Q: What surface does the binder cover on this bacterial PIN domain-containing protein?

A: A mostly helical face, where leucines, a phenylalanine and a proline lie among charged and polar side chains. All structures and binding outcomes here are model predictions, not measurements.

Q: The target sequence is: MSFVVDCSVAARWLLPDEATPYTDAVFELLNAQDAVVPALFLSEFSNVFLKLSRQRKLTTELALSAVQRFTALGLEVDRHTPDPERLFTLADHYGLSAYDATYLELALRRGLPLACWDGGLKLAAVKAGLFLDIPSR

The starting binder, a 72-residue minibinder, is: MEAEERAKRVLLFFRRVREVLYVFYLKRDDDDDDDDDDEILEILFILYYIAFDLAIEAIKEVKEERREEEEE

Modelled complex:
């Protein structure tokens, strides 16, 4: 069983001040399920920690360490490149950026639930019936 | 079963390190930045990332244990 995870959830696994019960619960699903990300994720994830380093919220060494540790987790990278027209159409229909539409496209194409934390992508995932909802107990 | 119990303990440790780091990070004053506070924060981040490594290993062990059980 697999699920797509967006950068806002996965980055929070390595950002203790941004962690939420939802992002923790998604991390714990890795015990039983496999996470999939689009190739775009790699650039987004690296950029999150690069920005934090440039803002002096993390040292450069810690920021690189976070990226290296995440890479060791070994998530599946889906390298299918969707047509620009498909991304545009999905983004327009769901009110998303083309970057967010890349995650929705992957989830739709593979028939997988999508773990995302907030914003327009969550609303789109809910509307598409793909949002990975984890009941809190 | 043994790997699942170890994973629970490692995940609890991971969350506890984060709780300590979160409290310390929130109380940090940007305008009154103390060198000792910065050193402590850096050590806590290193411990957090070590705890993350342990959590990843625990996840891998649970998956390995389940795969071995399926081969039987």
């Amino acid at each position: 069983m697999s699920f797509v995870v967006d950068c806002s959830v996965a980055a929070r696994w390595l950002l203790p001040d941004e962690a939420t019960p939802y992002t923790d619960a998604v991390f714990e699903l890795l015990n039983a399920q496999d996470a999939v990300v689009p190739a775009l994720f790699l650039s987004e994830f690296s950029n999150v920690f690069l920005k934090l380093s440039r803002q002096r919220k993390l040292t450069t060494e810690l920021a690189l360490s976070a990226v290296q540790r995440f890479t060791a987790l070994g998530l599946e990278v889906d390298r299918h490149t969707p047509d620009p027209e498909r991304l545009f159409t999905l983004a327009d229909h769901y009110g998303l950026s083309a970057y967010d539409a890349t995650y929705l496209e992957l989830a739709l194409r593979r028939g997988l639930p999508l773990a995302c934390w907030d914003g327009g992508l969550k609303l789109a995932a809910v509307k598409a019936g793909l949002f990975l909802d984890i009941p809190s107990r | 079963m043994e790997a699942e119990e170890r994973a629970k303990r490692v995940l609890l440790f991971f969350r506890r390190v984060r709780e300590v780091l979160y409290v310390f990070y929130l109380k940090r004053d940007d305008d009154d930045d103390d060198d000792d506070d910065d050193e402590i924060l850096e050590i806590l981040f290193i411990l957090y990332y070590i705890a993350f490594d342990l959590a990843i290993e625990a996840i891998k062990e649970v998956k390995e244990e389940r795969r071995e059980e399926e081969e039987e």

How would you describe the impact of R18Q+Y49D on binding?

A: Negative, most likely. In the binder's first helix, Arg18 forms a salt bridge with target Asp24. In its second, Tyr49 lies against target Leu14, Leu62, Ala66 and Arg69. The mutant has no reliable modelled placement, so its contacts are unknown. A charged aspartate plausibly suits that largely greasy patch poorly, but this round cannot separate the mutations.

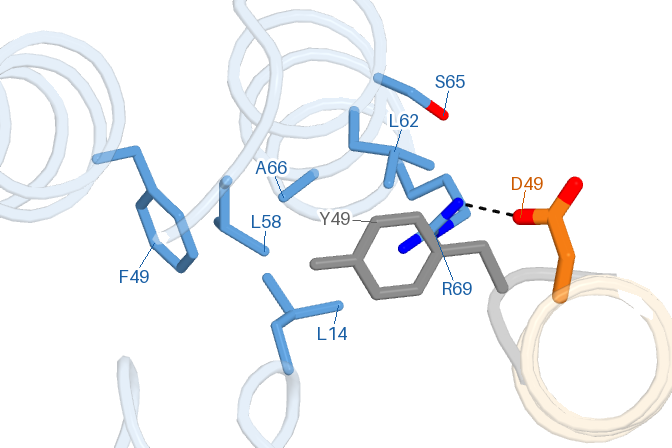
Y49D near target Leu14, Leu62, Ala66 and Arg69, with the old side chain gray, the new one orange and target residues blue. Only one of the repeated predictions is pictured each time, with dashes for its possible hydrogen bonds; the text follows the consensus of the predictions, so the two can differ.

Q: Can you tell me whether F14L+D53N damages the interface?

A: No, binding is predicted to hold. In the first helix, leucine only grazes target Phe27, which Phe14 rests against. In the second, Asn53 replaces aspartate's salt bridge to target Arg69 with a hydrogen bond, perhaps an adequate substitute. Neither mutation is kept.

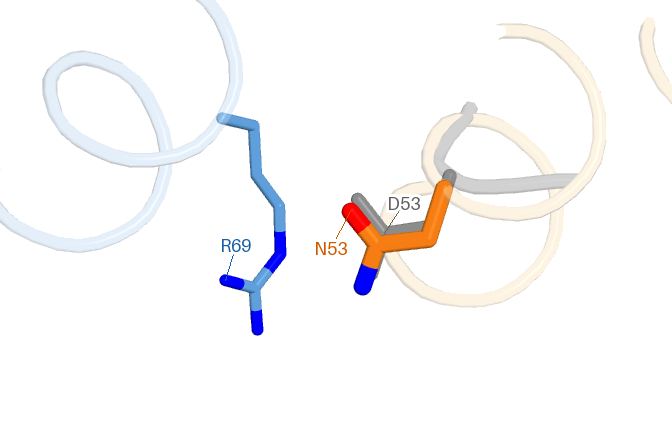
D53N beside target Arg69.

Q: Does R18K+E42T leave binding unchanged?

A: Yes, about unchanged in the prediction. Lys18 preserves the salt bridge to target Asp24 but loses touch with Ala19. In the second helix, Thr42 removes a negative charge near target Glu61 and meets target Leu62. With no net gain, the starting binder remains the parent sequence, the best so far.

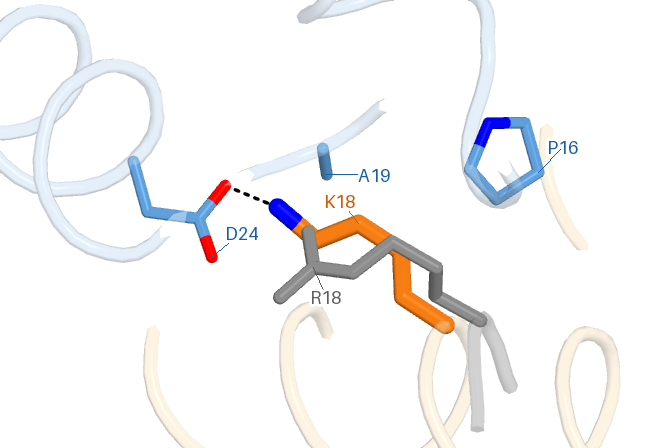
R18K near target Pro16, Ala19 and Asp24.

Q: What is the impact of Y22R+I56V?

A: Positive, most likely. In the first helix, Tyr22 leans on target Asp17, whereas arginine hydrogen-bonds to the backbone of target Ala19. In the second, the smaller Val56 retains isoleucine's contact with target Leu73, and binder Lys60 gains a bond to the backbone of target Ala72. Either mutation could be responsible, and both enter the parent sequence.

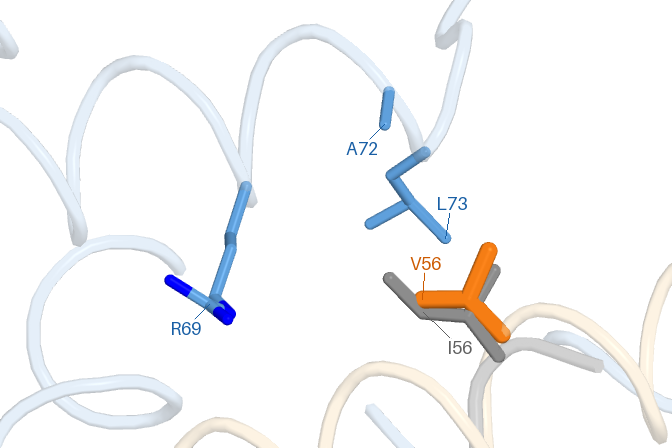
I56V near target Arg69, Ala72 and Leu73.

Q: Does R15K+Y49D damage the interface?

A: Yes, binding likely suffers, and the pair is dropped. The parent sequence has a salt bridge from first-helix Arg15 to target Glu28, along with Tyr49's broad packing, while the mutant cannot be placed with confidence. Y49D is common to both such cases, which casts suspicion on it.

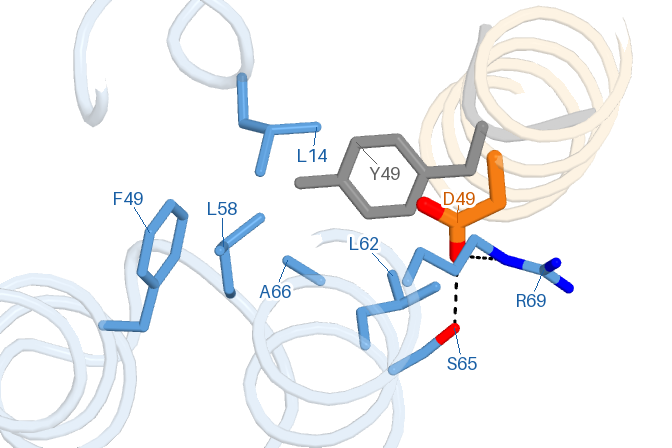
Y49D facing target Leu14, Leu62, Ala66 and Arg69.

Q: Does R18Q+L21V leave binding unchanged?

A: No, predicted binding goes up. Gln18 trades the salt bridge to target Asp24 for a hydrogen bond and touches target Pro16 and Ala19. A turn along, Val21 meets that proline as leucine does, while binder Arg22 shifts from target Ala19 to Asp17. Both mutations are carried forward. Glutamine evidently can fit here, further implicating Y49D in the first round.

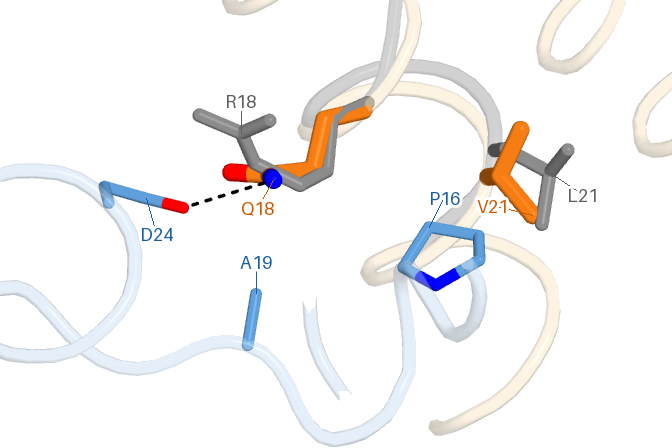
R18Q+L21V near target Pro16, Ala19 and Asp24.

Q: How would you describe the impact of Y49V+D53Q?

A: Negative, most likely. Valine still touches target Arg69 but gives up tyrosine's hydrogen bond to the backbone of target Leu14 and its packing across Leu14, Leu62 and Ala66. Gln53 loses the salt bridge to that arginine. Since Asn53 appears tolerable, the missing ring is the likelier cause. The parent sequence stands.

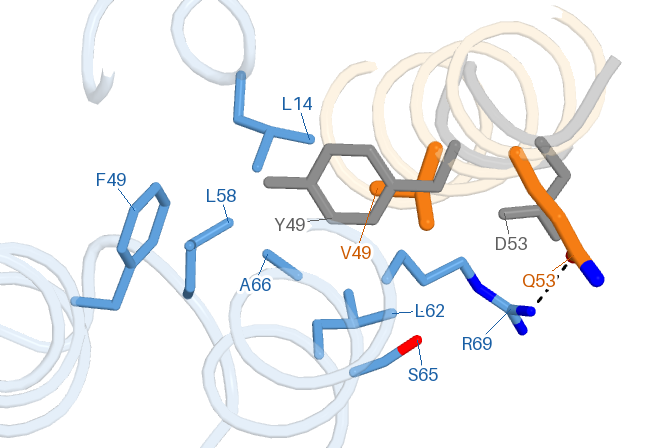
Y49V+D53Q near target Leu14, Leu62, Ala66 and Arg69.

Q: Would L11I+V62A harm the interface?

A: No, binding likely holds. First-helix Leu11 sits against target Phe27, and second-helix Val62 against target Asn31. Their replacements only brush those residues, suggesting some slack at these positions. Neither is adopted.

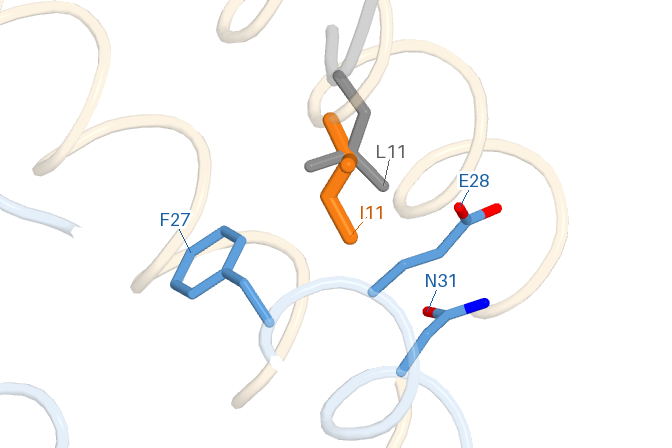
L11I near target Phe27, Glu28 and Asn31.

Q: Does A7L leave binding unchanged?

A: No, binding is expected to rise. Ala7, early in the first helix, scarcely reaches target Asn31, while leucine settles against it. The added packing probably explains the gain, even though binder Val62 and Arg66 lose contacts nearby. Leu7 joins the parent sequence.

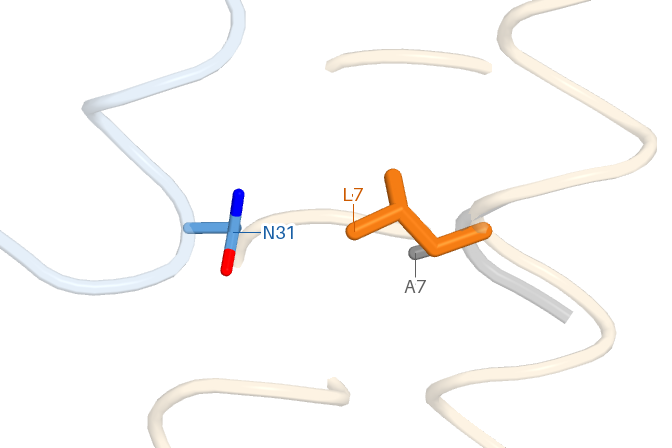
A7L beside target Asn31.

Q: What impact does E4M+L7M have?

A: Positive, most likely, and both are kept. Glu4 has no lasting target contact, whereas Met4 skims target Asn31, and Met7 maintains leucine's packing there. Binder Val62 and Arg66 recover their contacts, and Val56 reaches target Phe27. Flexible methionines may let the helices seat better, though neither earns the credit alone.

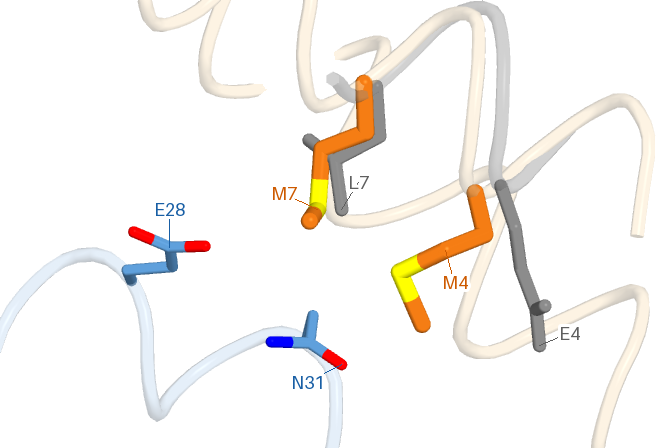
E4M+L7M near target Glu28 and Asn31.

Q: Can you tell me whether V62I damages the interface?

A: Yes, predicted binding suffers, so valine stays. Isoleucine is larger yet makes less contact with target Asn31, and binder Val56 loses target Phe27. Given the earlier tolerance of alanine, extra bulk may be the problem.

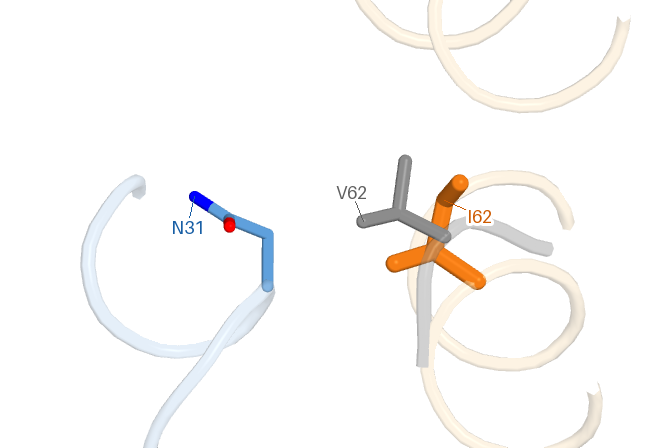
V62I beside target Asn31.

Q: Does D36I leave binding unchanged?

A: Yes, as modelled. Neither aspartate nor isoleucine at this second-helix position engages the target steadily, so the added hydrophobic surface presumably finds no partner. It is not retained.

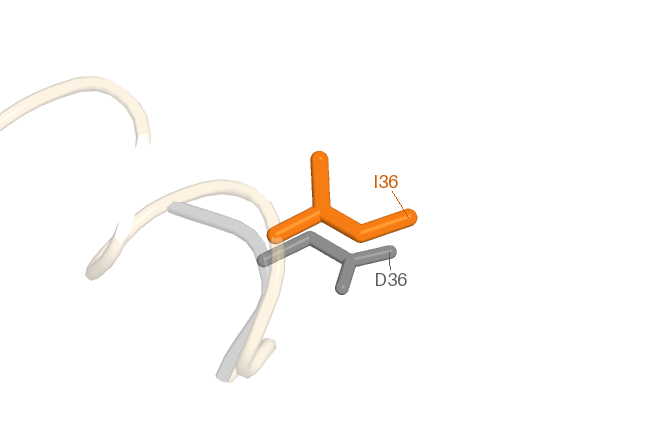
D36I, with no target residue close enough to draw.

Q: How would you describe the impact of F14M+R16E?

A: Negligible, most likely. Methionine takes over phenylalanine's packing against target Phe27, and first-helix position 16 stays clear of the target with either charge. Binder Arg15 switches its salt bridge from target Glu28 to Asp24. The parent sequence is unchanged.

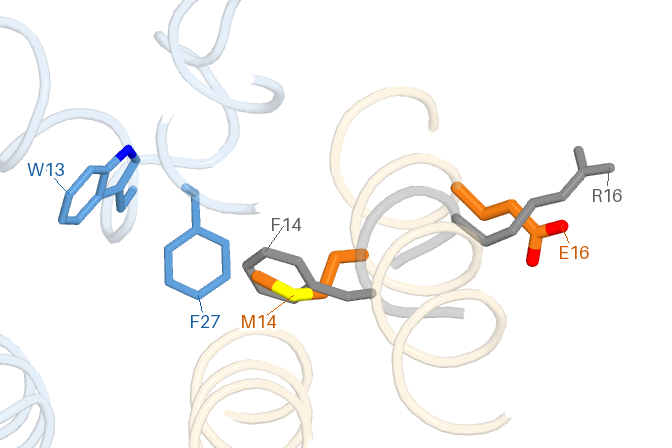
F14M+R16E near target Trp13 and Phe27.

Q: Does Y25I+L41I damage the interface?

A: No, binding is expected to hold. In the first helix, Ile25 touches target Asp17 as tyrosine does, so the ring seems dispensable. Position 41, in the second, makes no stable contact either way. Neither mutation is kept.

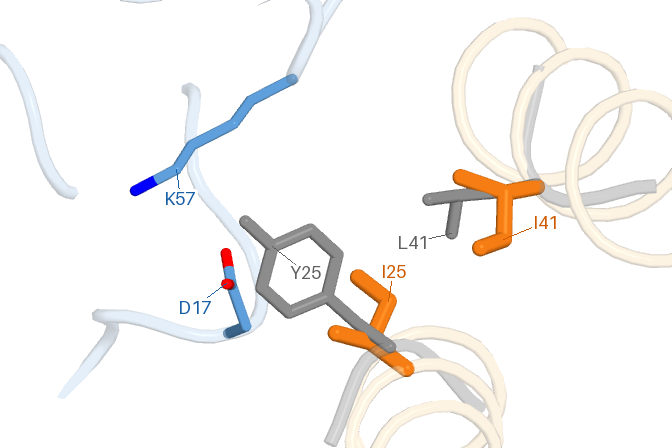
Y25I+L41I near target Asp17 and Lys57.

Q: Does D53H leave binding unchanged?

A: Yes, roughly, in the prediction. Histidine gives up aspartate's salt bridge and hardly meets target Arg69, while binder Arg15 gains a bridge to target Asp24. The Arg69 charge pair therefore looks optional, although Asp53 remains.

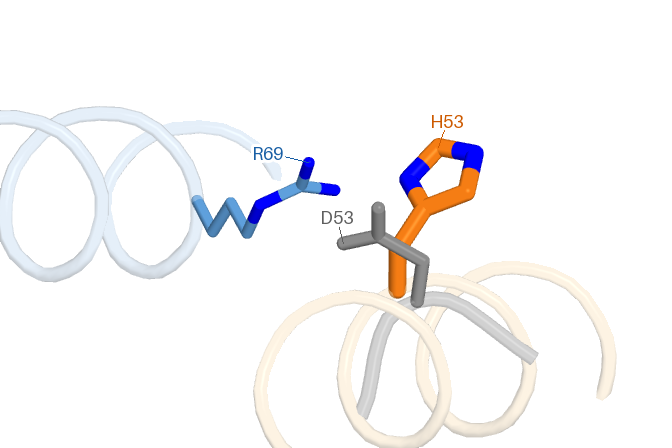
D53H beside target Arg69.

Q: What is the impact of R15K alone?

A: Negligible, most likely, and arginine stays. The shorter lysine loses the salt bridge to target Glu28 and only grazes it and Asp24. This tolerance points to Y49D as the trouble in their earlier pairing.

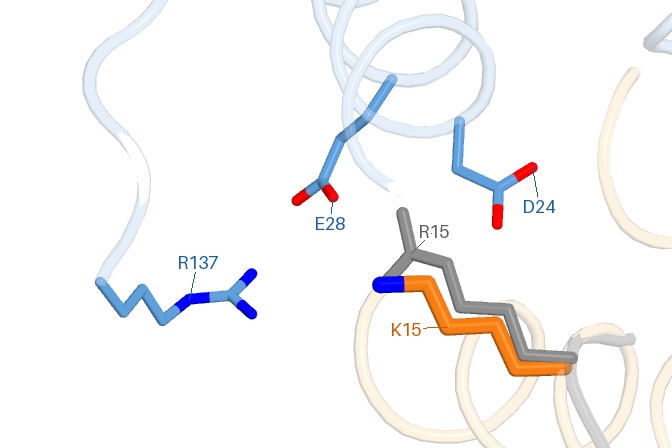
R15K near target Asp24, Glu28 and Arg137.

Q: Would Q18L+Y48W damage the interface?

A: Yes, predicted binding falls sharply. Leu18 still meets target Pro16 but loses Ala19 and the hydrogen bond to Asp24. In the second helix, Trp48 keeps tyrosine's bond to the backbone of target Trp13 and its packing on Leu14 and Pro16. Leaving the target's aspartate without a polar partner may be costly, as may the larger ring, but the contacts do not fully explain so large a drop. The pair is discarded.

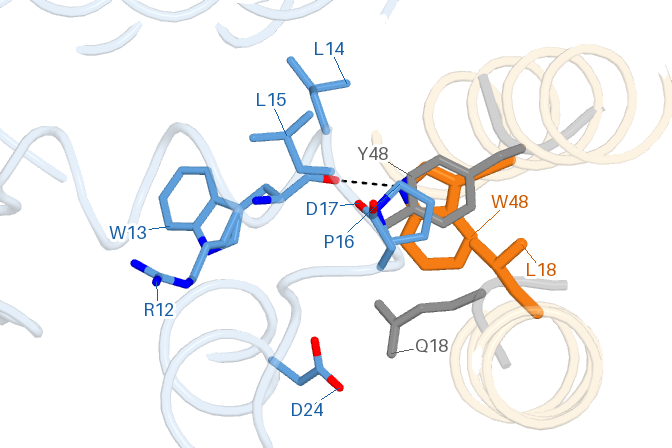
Q18L+Y48W near target Trp13, Leu14, Pro16 and Asp24.

Q: Which design is best overall?

A: The one carrying E4M+A7M+R18Q+L21V+Y22R+I56V, predicted to bind far better than the start, with a confidently modelled interface.

Its sequence is: MEAMERMKRVLLFFRRVQEVVRVFYLKRDDDDDDDDDDEILEILFILYYIAFDLAVEAIKEVKEERREEEEE

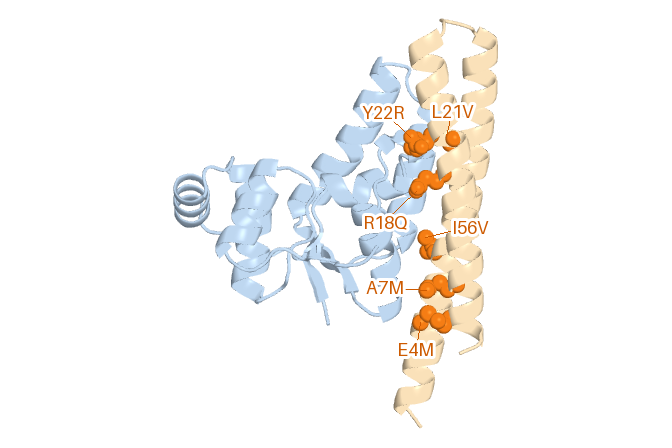
The final complex, with the target pale blue, the binder pale orange and side chains that differ from the start as orange spheres.

Q: What does this target want from a binder?

A: The predictions favor a hydrophobic center with polar partners around it. Binder Phe45, Tyr48, Tyr49 and Phe52 cover the patch around target Leu14, Pro16, Leu62 and Arg69, with both tyrosines bonding to the target's backbone. Nonpolar side chains at binder positions 11, 14, 56 and 59 surround target Phe27. Binder Lys60, Lys63 and Arg66 add backbone hydrogen bonds, though they, Phe45, Phe52 and Ile59 are never varied.

The predictions also favor leucine or methionine at binder position 7 to reach target Asn31, and a polar residue at 18 facing target Asp24. The salt bridges from binder positions 15 and 53 each appear dispensable. They argue against replacing Tyr49 with something small or charged, enlarging Val62 to isoleucine, or combining Leu18 with Trp48.